# Mutating an antibody Fv against mRNA interferase

A helical asparagine on mRNA interferase stands out in this binding site, because the third complementarity-determining regions (CDRs) of both antibody chains meet on it. Around it lie a lysine-rich surface and a small hydrophobic patch. A computer model predicts all the interfaces described here and judges every change in binding, so nothing has been measured.

Target sequence: MTRGDVYMLDFGIPAGSEPGMRRPVIIIQSDKKNLNSLNTKIVVPLTSNTVNAELKGNVFIPKNESQLPKNSVALVHQIIVVDKSRLEEKVGKVSKHILLQIEQEIDYVLKE

Starting Fv: VH: EVQLVESGGGLVQPGGSLRLSCAASGFFFGWHAMSWVRQAPGKGLEWVSVIDDDGSTNYADSVKGRFTISRHNSKNTLYLQMNSLRAEDTAVYYCARGSPQFDVWGQGTTVTVSS VL: DIVMTQSPSFLSASVGDRVTITCRASQGFDYSLAWYQQKPGKAPKLLIYAADSLESGVPSRFSGSGSGTEFTLTISSLQPEDFATYYCQQYNDDEYVTFGQGTKLEIK

A model of the two together, with the target as the first chain:
């Protein structure tokens, strides 16, 4: 698992009668040895719903920059930590250009 | 281990038909677009066809109307039905995962169209 | 259709050399370019996508650069296993992808 990898993550069984949510997530955690050795990974969820692609806190990802079958939106404002055992299959990797945009959007979301 | 294994190649006369198969393993087949890419003897690579995860298809102009790509997601299998074969279709045919770039390739199956 | 022209068509080099292969496009585009390595009798292997993004498991001696109409694959210190044919591929238009004609890299 390295920075920029896209894995499938099962968010579990939703409350009520809703089907479970399996979503791709981008690993954004640094590859520095002390961080990469942790059992947890910091990730950003993706959605294939591109309606809000231009909203602040979101990054549009053309499919040709992610090795994914569809255009996606990175929901940077939904940054989370997960145990790496919850990351199922690697399904792609985002380009350097997308990673730079996500880094800029993290600044927007977190900095005043 | 991610694998793609092609089969169904062979010798066929002009105007004949062949059906190629590609068995996929080690990944969520239904999540990915799947493609066929061919290589004529001693020549470069030529994209042939794609089928997206939702079943949408596209074809190179040289094969439109003659070739049909399909998939069976529960069997993890990609197909290429080739009709009205011509000598220019002679090539190694590769199954590839992805579109528009191809991150996993099979070993290829050889199709020879000759009288 | 975007025509991709590779140069050189043939390259002879020694282990340890820095090697540069260029691909030129008939129409400009930003990052929708991939590089593949193919050894005789083997399937192609993806090296670089999005012009400069390294595919997982590919050694760091491989790098890509460029935009517009000119793209470059560089091998910083050639290894014995790097002797192969290299193809660029444009995918600016999802409907039609095209490959360059190939560059054969041989041991001197």
């Amino acid at each position: 698992m390295t920075r920029g990898d896209v894995y499938m993550l099962d968010f579990g069984i939703p409350a009520g009668s809703e089907p479970g949510m399996r979503r791709p997530v981008i690993i954004i955690q640094s590859d520095k040895k002390n961080l990469n050795s942790l059992n947890t990974k910091i990730v950003v969820p993706l959605t294939s719903n591109t309606v809000n692609a231009e909203l602040k806190g979101n990054v549009f990802i053309p499919k040709n920059e992610s090795q994914l079958p569809k255009n996606s939106v990175a929901l940077v404002h939904q940054i989370i930590v997960v145990d790496k055992s919850r990351l199922e299959e690697k399904v792609g990797k985002v380009s350097k250009h997308i990673l730079l945009q996500i880094e800029q959007e993290i600044d927007y979301v977190l900095k005043e | 281990e991610v694998q793609l294994v092609e089969s169904g190649g062979g010798l066929v006369q002009p105007g004949g038909s062949l059906r190629l198969s590609c068995a996929a393993s080690g990944f969520f087949f239904g999540w990915h677009a799947m493609s066929w890419v061919r290589q004529a003897p001693g020549k470069g690579l030529e994209w042939v066809s794609v089928i997206d995860d939702d079943g949408s298809t596209n074809y190179a102009d040289s094969v439109k109307g003659r070739f049909t790509i399909s998939r069976h997601n529960s069997k993890n299998t990609l197909y290429l039905q080739m009709n009205s074969l011509r000598a220019e279709d002679t090539a190694v045919y590769y199954c590839a995962r992805g579109s528009p770039q191809f991150d996993v390739w099979g070993q290829g199956t050889t199709v020879t169209v000759s009288s | 259709d975007i025509v991709m022209t590779q140069s050189p068509s043939f390259l002879s080099a020694s282990v340890g050399d820095r090697v540069t292969i260029t691909c030129r496009a008939s129409q400009g585009f930003d990052y929708s370019l991939a590089w593949y390595q193919q050894k005789p009798g083997k399937a192609p292997k993806l090296l670089i996508y999005a012009a400069d993004s390294l595919e997982s498991g590919v050694p760091s001696r491989f790098s890509g650069s460029g935009s517009g109409t000119e793209f470059t694959l560089t091998i910083s210190s050639l290894q014995p296993e790097d002797f192969a044919t290299y193809y660029c591929q444009q995918y600016n238009d999802d409907e039609y992808v095209t490959f360059g004609q190939g560059t054969k890299l041989e041991i001197k």

Numbering is sequential along each chain. Antibody residues are marked heavy or light, and all others belong to the target.

In the starting design, heavy Pro100, light Ser32 and light Tyr91 surround that asparagine, Asn64. CDR-H1 covers the patch formed by Met8, Pro24 and Val91, while light Tyr49 and CDR-L2 run along Lys93 to Lys96. Salt bridges join heavy Asp53 to Lys70 and light Asp94 to Lys63. This design is the current lead at the outset, and each step is made on, and compared with, the current lead.

## Step 1: heavy W31I

Heavy W31I gives a poorer predicted binder. Heavy Trp31, in CDR-H1, lies against Met8, Pro24 and Val91, and with isoleucine there the model cannot place the antibody reliably. Isoleucine is hydrophobic too, but its short, branched side chain probably cannot cover the patch as a flat ring does. Tryptophan stays for now.

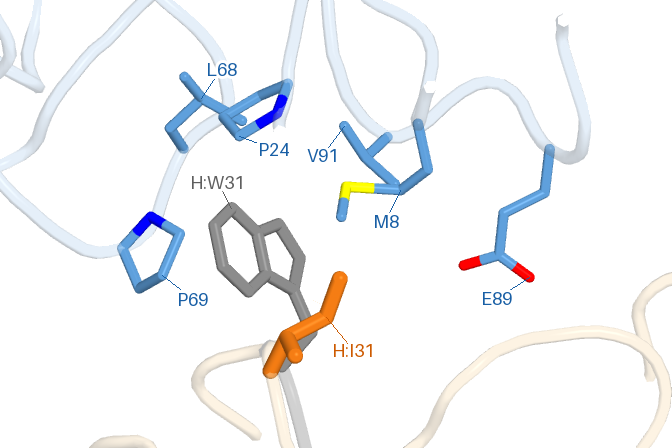
Heavy W31I near Met8, Pro24 and Val91, with the old side chain gray, the new one orange and target residues blue. Throughout, dashed lines are the polar contacts of just the one model drawn; the text follows the consensus of the predictions, so the two can differ.

## Step 2: light S56A

With light S56A, predicted affinity decreases sharply. Light Ser56 of CDR-L2 hydrogen-bonds to Lys90, and the alanine variant has no dependable binding pose. Since the mutation removes only a hydroxyl, that bond is the likeliest thing missed. The serine is retained.

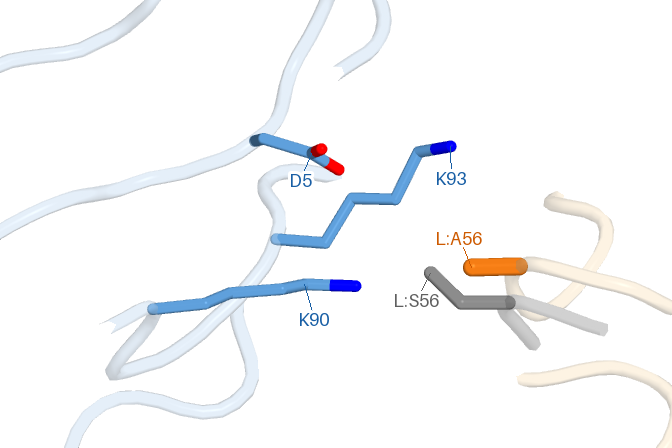
Light S56A beside Asp5, Lys90 and Lys93.

## Step 3: heavy D52S

Predicted affinity is about the same after heavy D52S. Heavy Asp52 in CDR-H2 only grazes Lys63, and serine makes no lasting contact with the target. The negative charge seems to contribute little here, despite the nearby lysine. The current lead is unchanged.

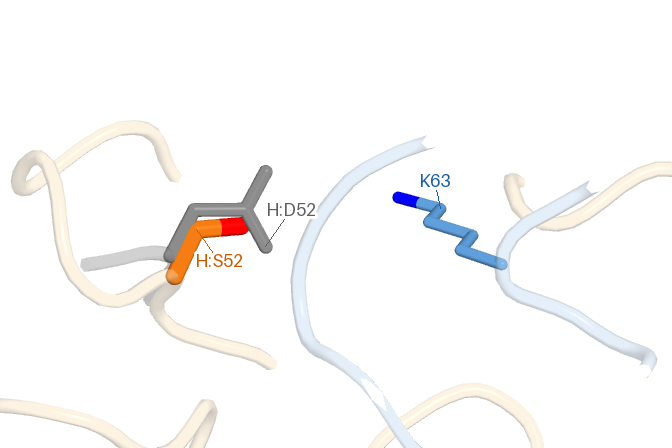
Heavy D52S and nearby Lys63.

## Step 4: heavy F28T and heavy W31F

Together, heavy F28T and W31F make a better predicted binder. Heavy Phe28 rests against Glu89 and bonds to it through the backbone. Threonine keeps the backbone bond and adds a side-chain hydrogen bond, a natural pairing of hydroxyl and carboxylate. Heavy Phe31 still covers Met8 and Val91, and touches Arg22 instead of Pro24.

Neither CDR-H1 mutation is tried alone, so the gain belongs to the pair. Set beside step 1, it suggests that position 31 can be smaller if it stays aromatic. This variant becomes the current lead.

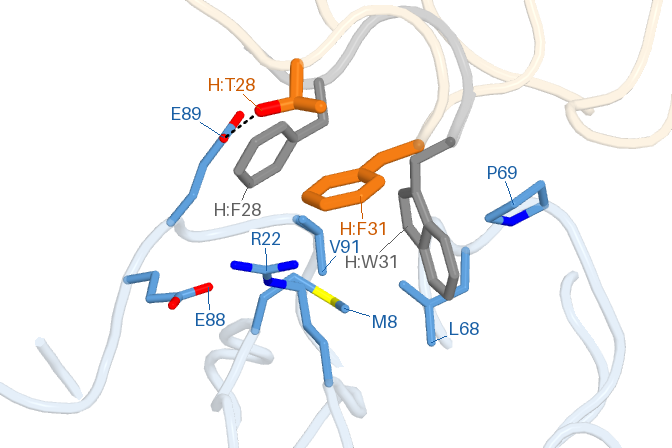
Heavy F28T and W31F with Met8, Arg22, Glu89 and Val91.

## Step 5: heavy D54E

Heavy D54E leaves predicted affinity essentially level. Heavy Asp54 in CDR-H2 leans on Lys70, and the longer glutamate keeps that contact while forming a salt bridge. Lys70 already pairs with heavy Asp53, which may be why another acidic partner adds so little. The mutation is not adopted.

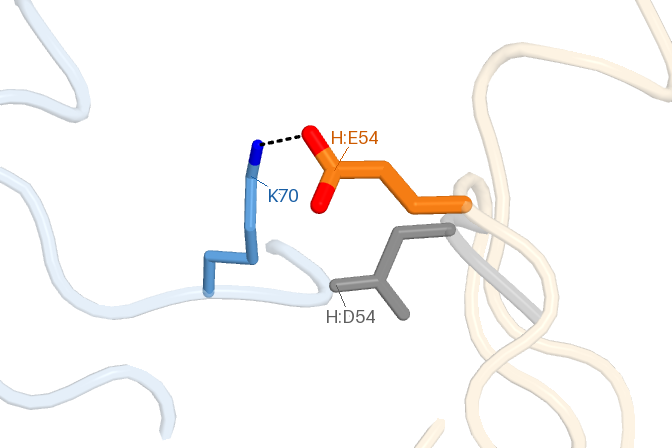
Heavy D54E next to Lys70.

## Step 6: heavy Q101Y and light N92G

Combining heavy Q101Y with light N92G yields a much poorer predicted binder. Heavy Gln101 in CDR-H3 brushes Asn64 and Gln67, light Asn92 in CDR-L3 brushes Asn64, and the variant has no convincing pose. Such light contacts do not explain the loss. Tyrosine could crowd the helix, or glycine could loosen its loop. Both are dropped.

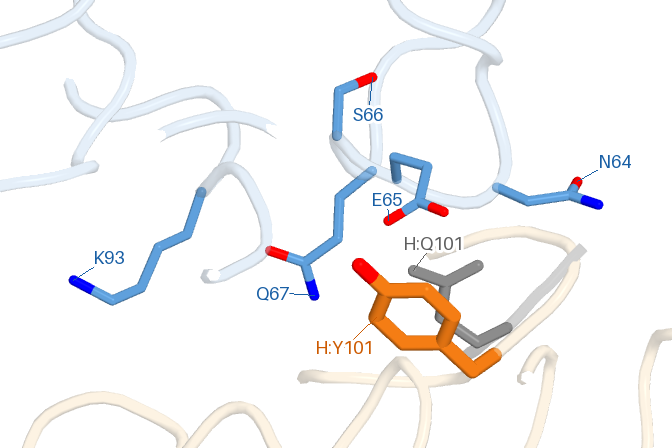
Heavy Q101Y near Asn64, Glu65 and Gln67.

## Step 7: heavy S99M

Predicted affinity decreases with heavy S99M. Heavy Ser99 in CDR-H3 makes only glancing contact with Leu68, and methionine finds no stable partner. Elsewhere, light Ser53 gains contact with Ser95, while light Asp94 loses its salt bridge to Lys63. The larger side chain may shift the fit indirectly, so serine remains.

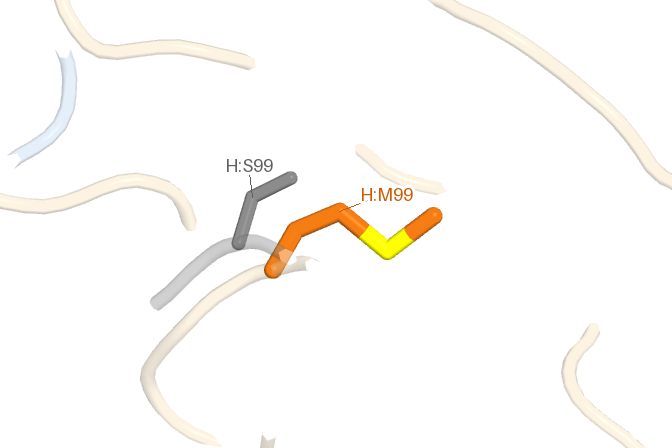
Heavy S99M, with no target residue close enough to be drawn.

## Step 8: heavy F27L and heavy H32N

The CDR-H1 pair heavy F27L and H32N is a poorer predicted binder. Position 27 only skims Glu89 with either side chain, but heavy Asn32 gives up the packing that histidine makes on Val91. Contacts appear elsewhere: heavy Gln101 with Gln67, light Ser53 with Ser95, and light Tyr91 with the Asn64 backbone. They evidently do not compensate. Losing the ring over Val91 is a plausible cause, though the leucine may share the blame. Neither is kept.

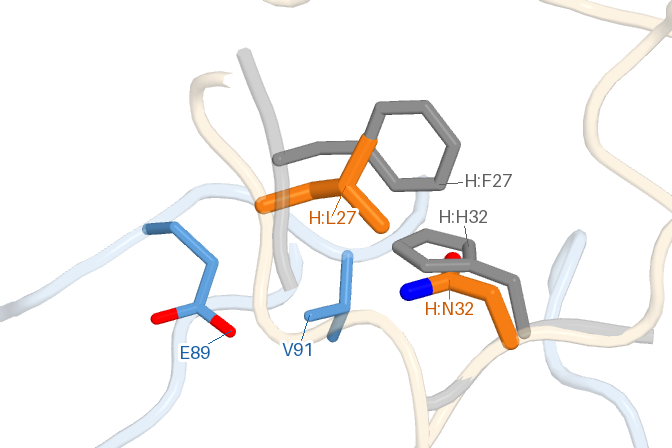
Heavy F27L and H32N with Glu89 and Val91.

## Step 9: heavy P100A

Heavy P100A makes little difference to predicted affinity. Alanine sits against Asn64 as the CDR-H3 proline does, so the ring appears dispensable. New hydrogen bonds from the light Ala50 backbone to His97 and from light Ser56 to Lys93 bring no net gain, and proline stays.

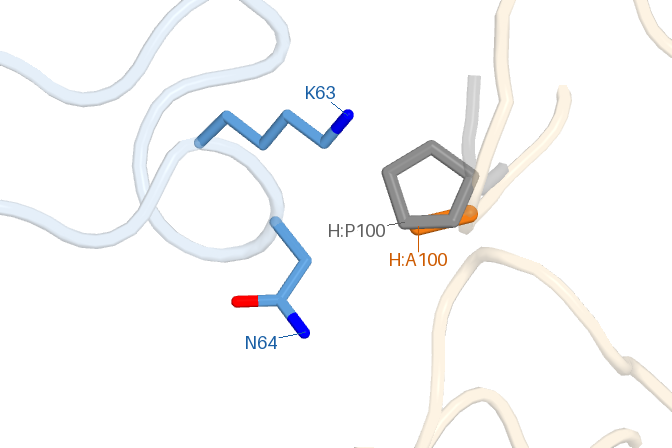
Heavy P100A beside Lys63 and Asn64.

## Step 10: heavy H32F

After heavy H32F, predicted affinity holds steady. Phenylalanine covers Val91 just as histidine does, suggesting that this position supplies a flat surface and has little need of histidine's polar nitrogens. The current lead keeps histidine.

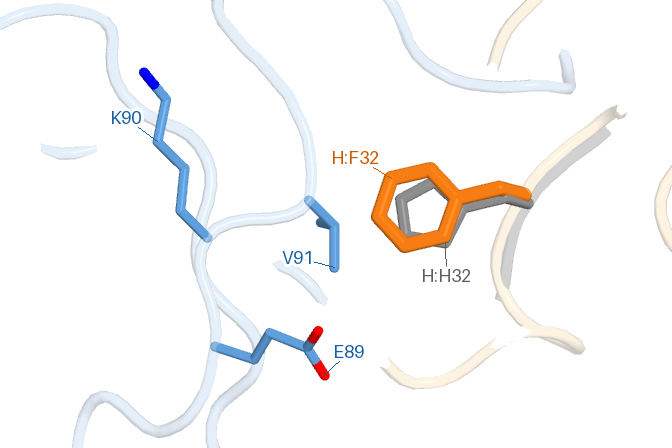
Heavy H32F with Glu89, Lys90 and Val91.

## Step 11: heavy D103N

Predicted affinity increases with heavy D103N. Both aspartate and asparagine at this CDR-H3 position make only marginal contact with Gln67, so the contacts do not account for the gain. One possibility is that a neutral amide is easier to shield from water than a carboxylate, particularly as light Glu55 already engages Gln67. The mutation joins the current lead.

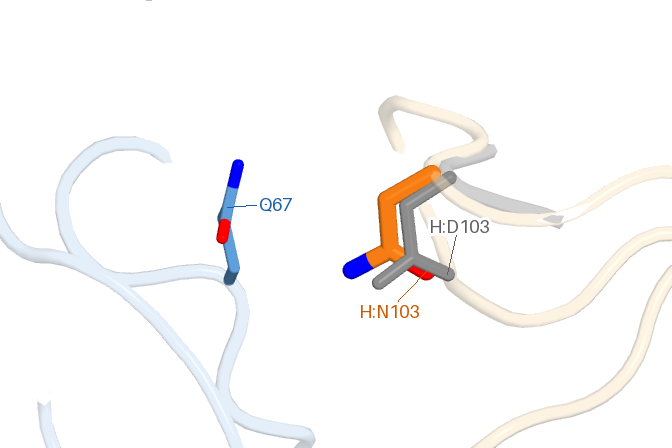
Heavy D103N near Gln67.

## Step 12: heavy H32R and light S56W

Heavy H32R with light S56W causes a large decrease in predicted affinity. The histidine packing on Val91 and the serine bond to Lys90 give way to a complex that cannot be modelled with confidence. Arginine puts a charge by a hydrophobic residue, and tryptophan removes the hydroxyl that step 2 suggests is important. Either could be responsible, and both are discarded.

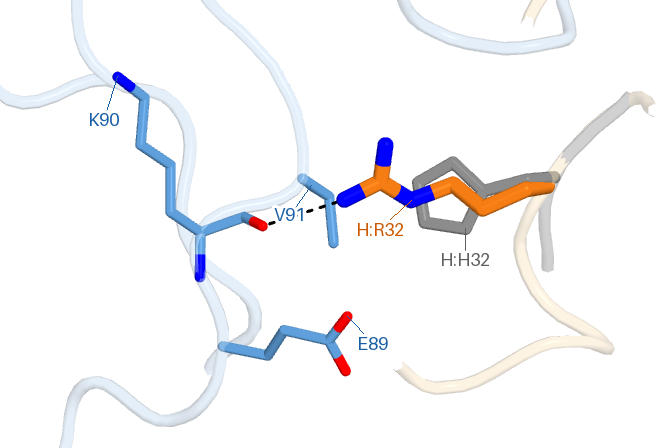
Heavy H32R near Glu89, Lys90 and Val91.

## Step 13: heavy D52W and light Y91W

A far poorer predicted binder results from heavy D52W and light Y91W. Heavy Asp52 is at the fringe of Lys63, and light Tyr91 in CDR-L3 presses on Asn64. With both tryptophans, no reliable pose emerges. Position 52 accepts serine, but that says little about room for a double ring, so crowding at either site is possible. The current lead stands.

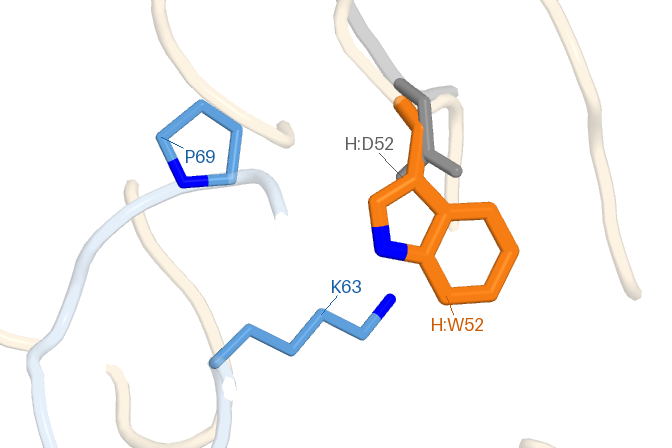
Heavy D52W, laid onto the earlier design's pose, with Lys63 and Pro69.

## Step 14: heavy D53Q

Heavy D53Q decreases predicted affinity. Glutamine preserves the aspartate's packing on Pro69 but cannot form its salt bridge to Lys70, and light Tyr49 also loses contact with Ser95. Unlike the charge at heavy position 52, this one seems to matter, and it is retained.

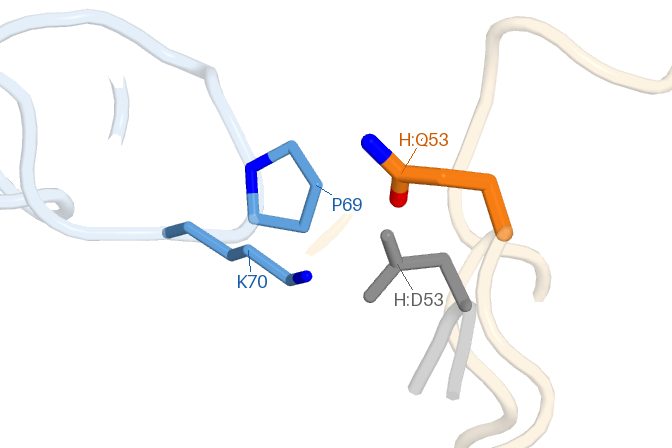
Heavy D53Q with Pro69 and Lys70.

## Step 15: heavy Q101V and light S53Q

Predicted affinity decreases steeply when heavy Q101V is paired with light S53Q. In the current lead, heavy Gln101 hydrogen-bonds to the Asn64 backbone, while light Ser53 in CDR-L2 sits against Ser95 and bonds to the Lys96 backbone. The variant's placement is uncertain. Valine has no polar side-chain group and glutamine may be too long for the serine's place, but their effects cannot be separated. Neither goes forward.

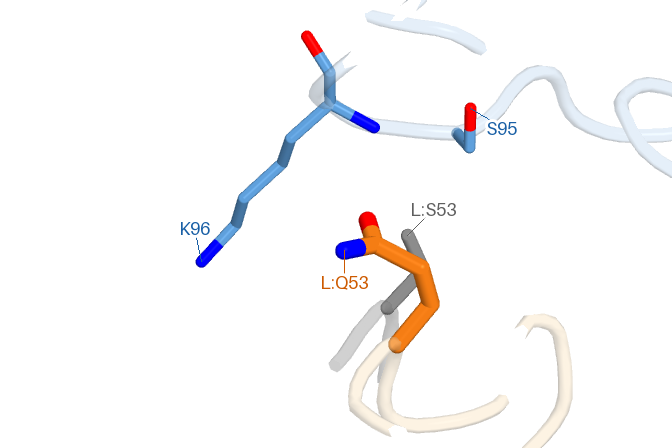
Light S53Q beside Ser95 and Lys96.

## Step 16: light S53F

On its own, light S53F gives a much poorer predicted binder, again without a trustworthy pose. Phenylalanine lacks the hydroxyl that reaches the Lys96 backbone and puts a bulky ring against Ser95. As in step 15, the result fits a tight space suited to a small polar residue. Serine stays.

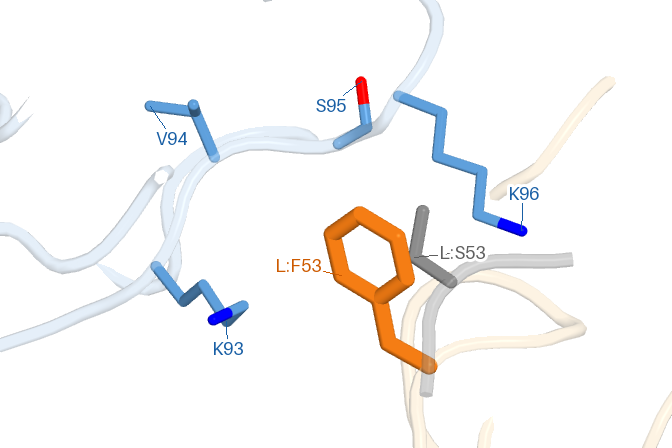
Light S53F along Lys93, Val94, Ser95 and Lys96.

## Step 17: light Y91F

With light Y91F, predicted affinity increases greatly. The ring still lies against Asn64, and only the hydroxyl, which has no steady bond to the target in the current lead, is removed. Heavy Pro100 now reaches Lys63, heavy Gln101 packs against Asn64, and heavy Asn103 hydrogen-bonds to Gln67. Light Asp94 loses its packing and salt bridge with Lys63.

Removing a poorly satisfied polar group may let CDR-H3 settle closer to the target. The variant becomes the current lead.

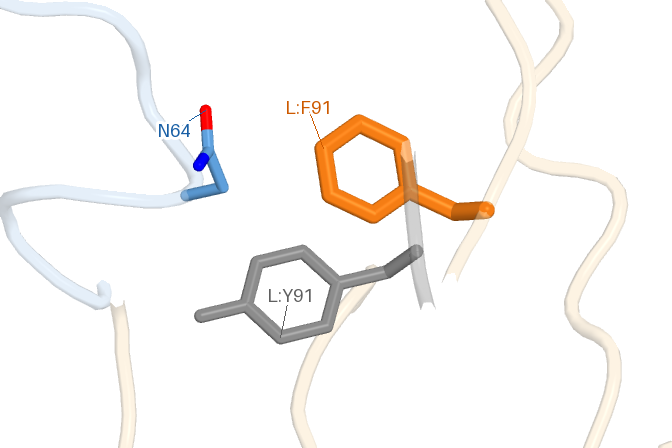
Light Y91F against Asn64.

## The resulting design

The best design carries heavy F28T, W31F and D103N and light Y91F. It is a far better predicted binder than the starting Fv, and its interface is modelled with confidence. Here heavy Phe31 contacts Met8, Leu68, Pro69 and Val91, and light Glu95 supplies the salt bridge to Lys63.

Final Fv: VH: EVQLVESGGGLVQPGGSLRLSCAASGFTFGFHAMSWVRQAPGKGLEWVSVIDDDGSTNYADSVKGRFTISRHNSKNTLYLQMNSLRAEDTAVYYCARGSPQFNVWGQGTTVTVSS VL: DIVMTQSPSFLSASVGDRVTITCRASQGFDYSLAWYQQKPGKAPKLLIYAADSLESGVPSRFSGSGSGTEFTLTISSLQPEDFATYYCQQFNDDEYVTFGQGTKLEIK

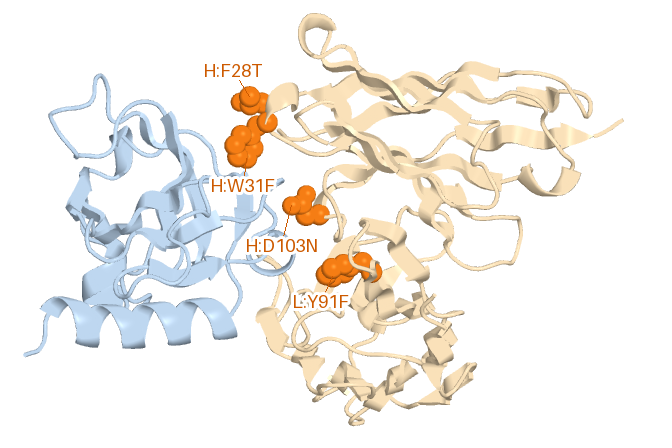
The whole final complex, with the target pale blue, the binder pale orange and the side chains that differ from the start as orange spheres.

## What this target wants from a binder

Around Asn64, the predictions favor phenylalanine at light 91, a compact residue at heavy 100 and a neutral amide at heavy 103, near Gln67. Over Met8 and Val91 they favor rings: an aromatic at heavy 31 and histidine or phenylalanine at heavy 32. Threonine at heavy 28 suits Glu89, though it is tested only alongside heavy Phe31.

The lysine-rich edge appears to want small, well-placed polar groups: serine at light 53 for the Lys96 backbone, serine at light 56 for Lys90, and aspartate at heavy 53 for Lys70. Light Tyr49 also lies along this edge, but is never varied.

The predictions disfavor enlarging or removing those serines, neutralizing heavy Asp53, and placing isoleucine at heavy 31 or methionine at heavy 99. Heavy Gln101 is best left alone, although both its replacements come with another mutation. Extra contacts, including another salt bridge to Lys70, do not by themselves increase predicted affinity, and the clearest single gains come from small changes that preserve a side chain's shape.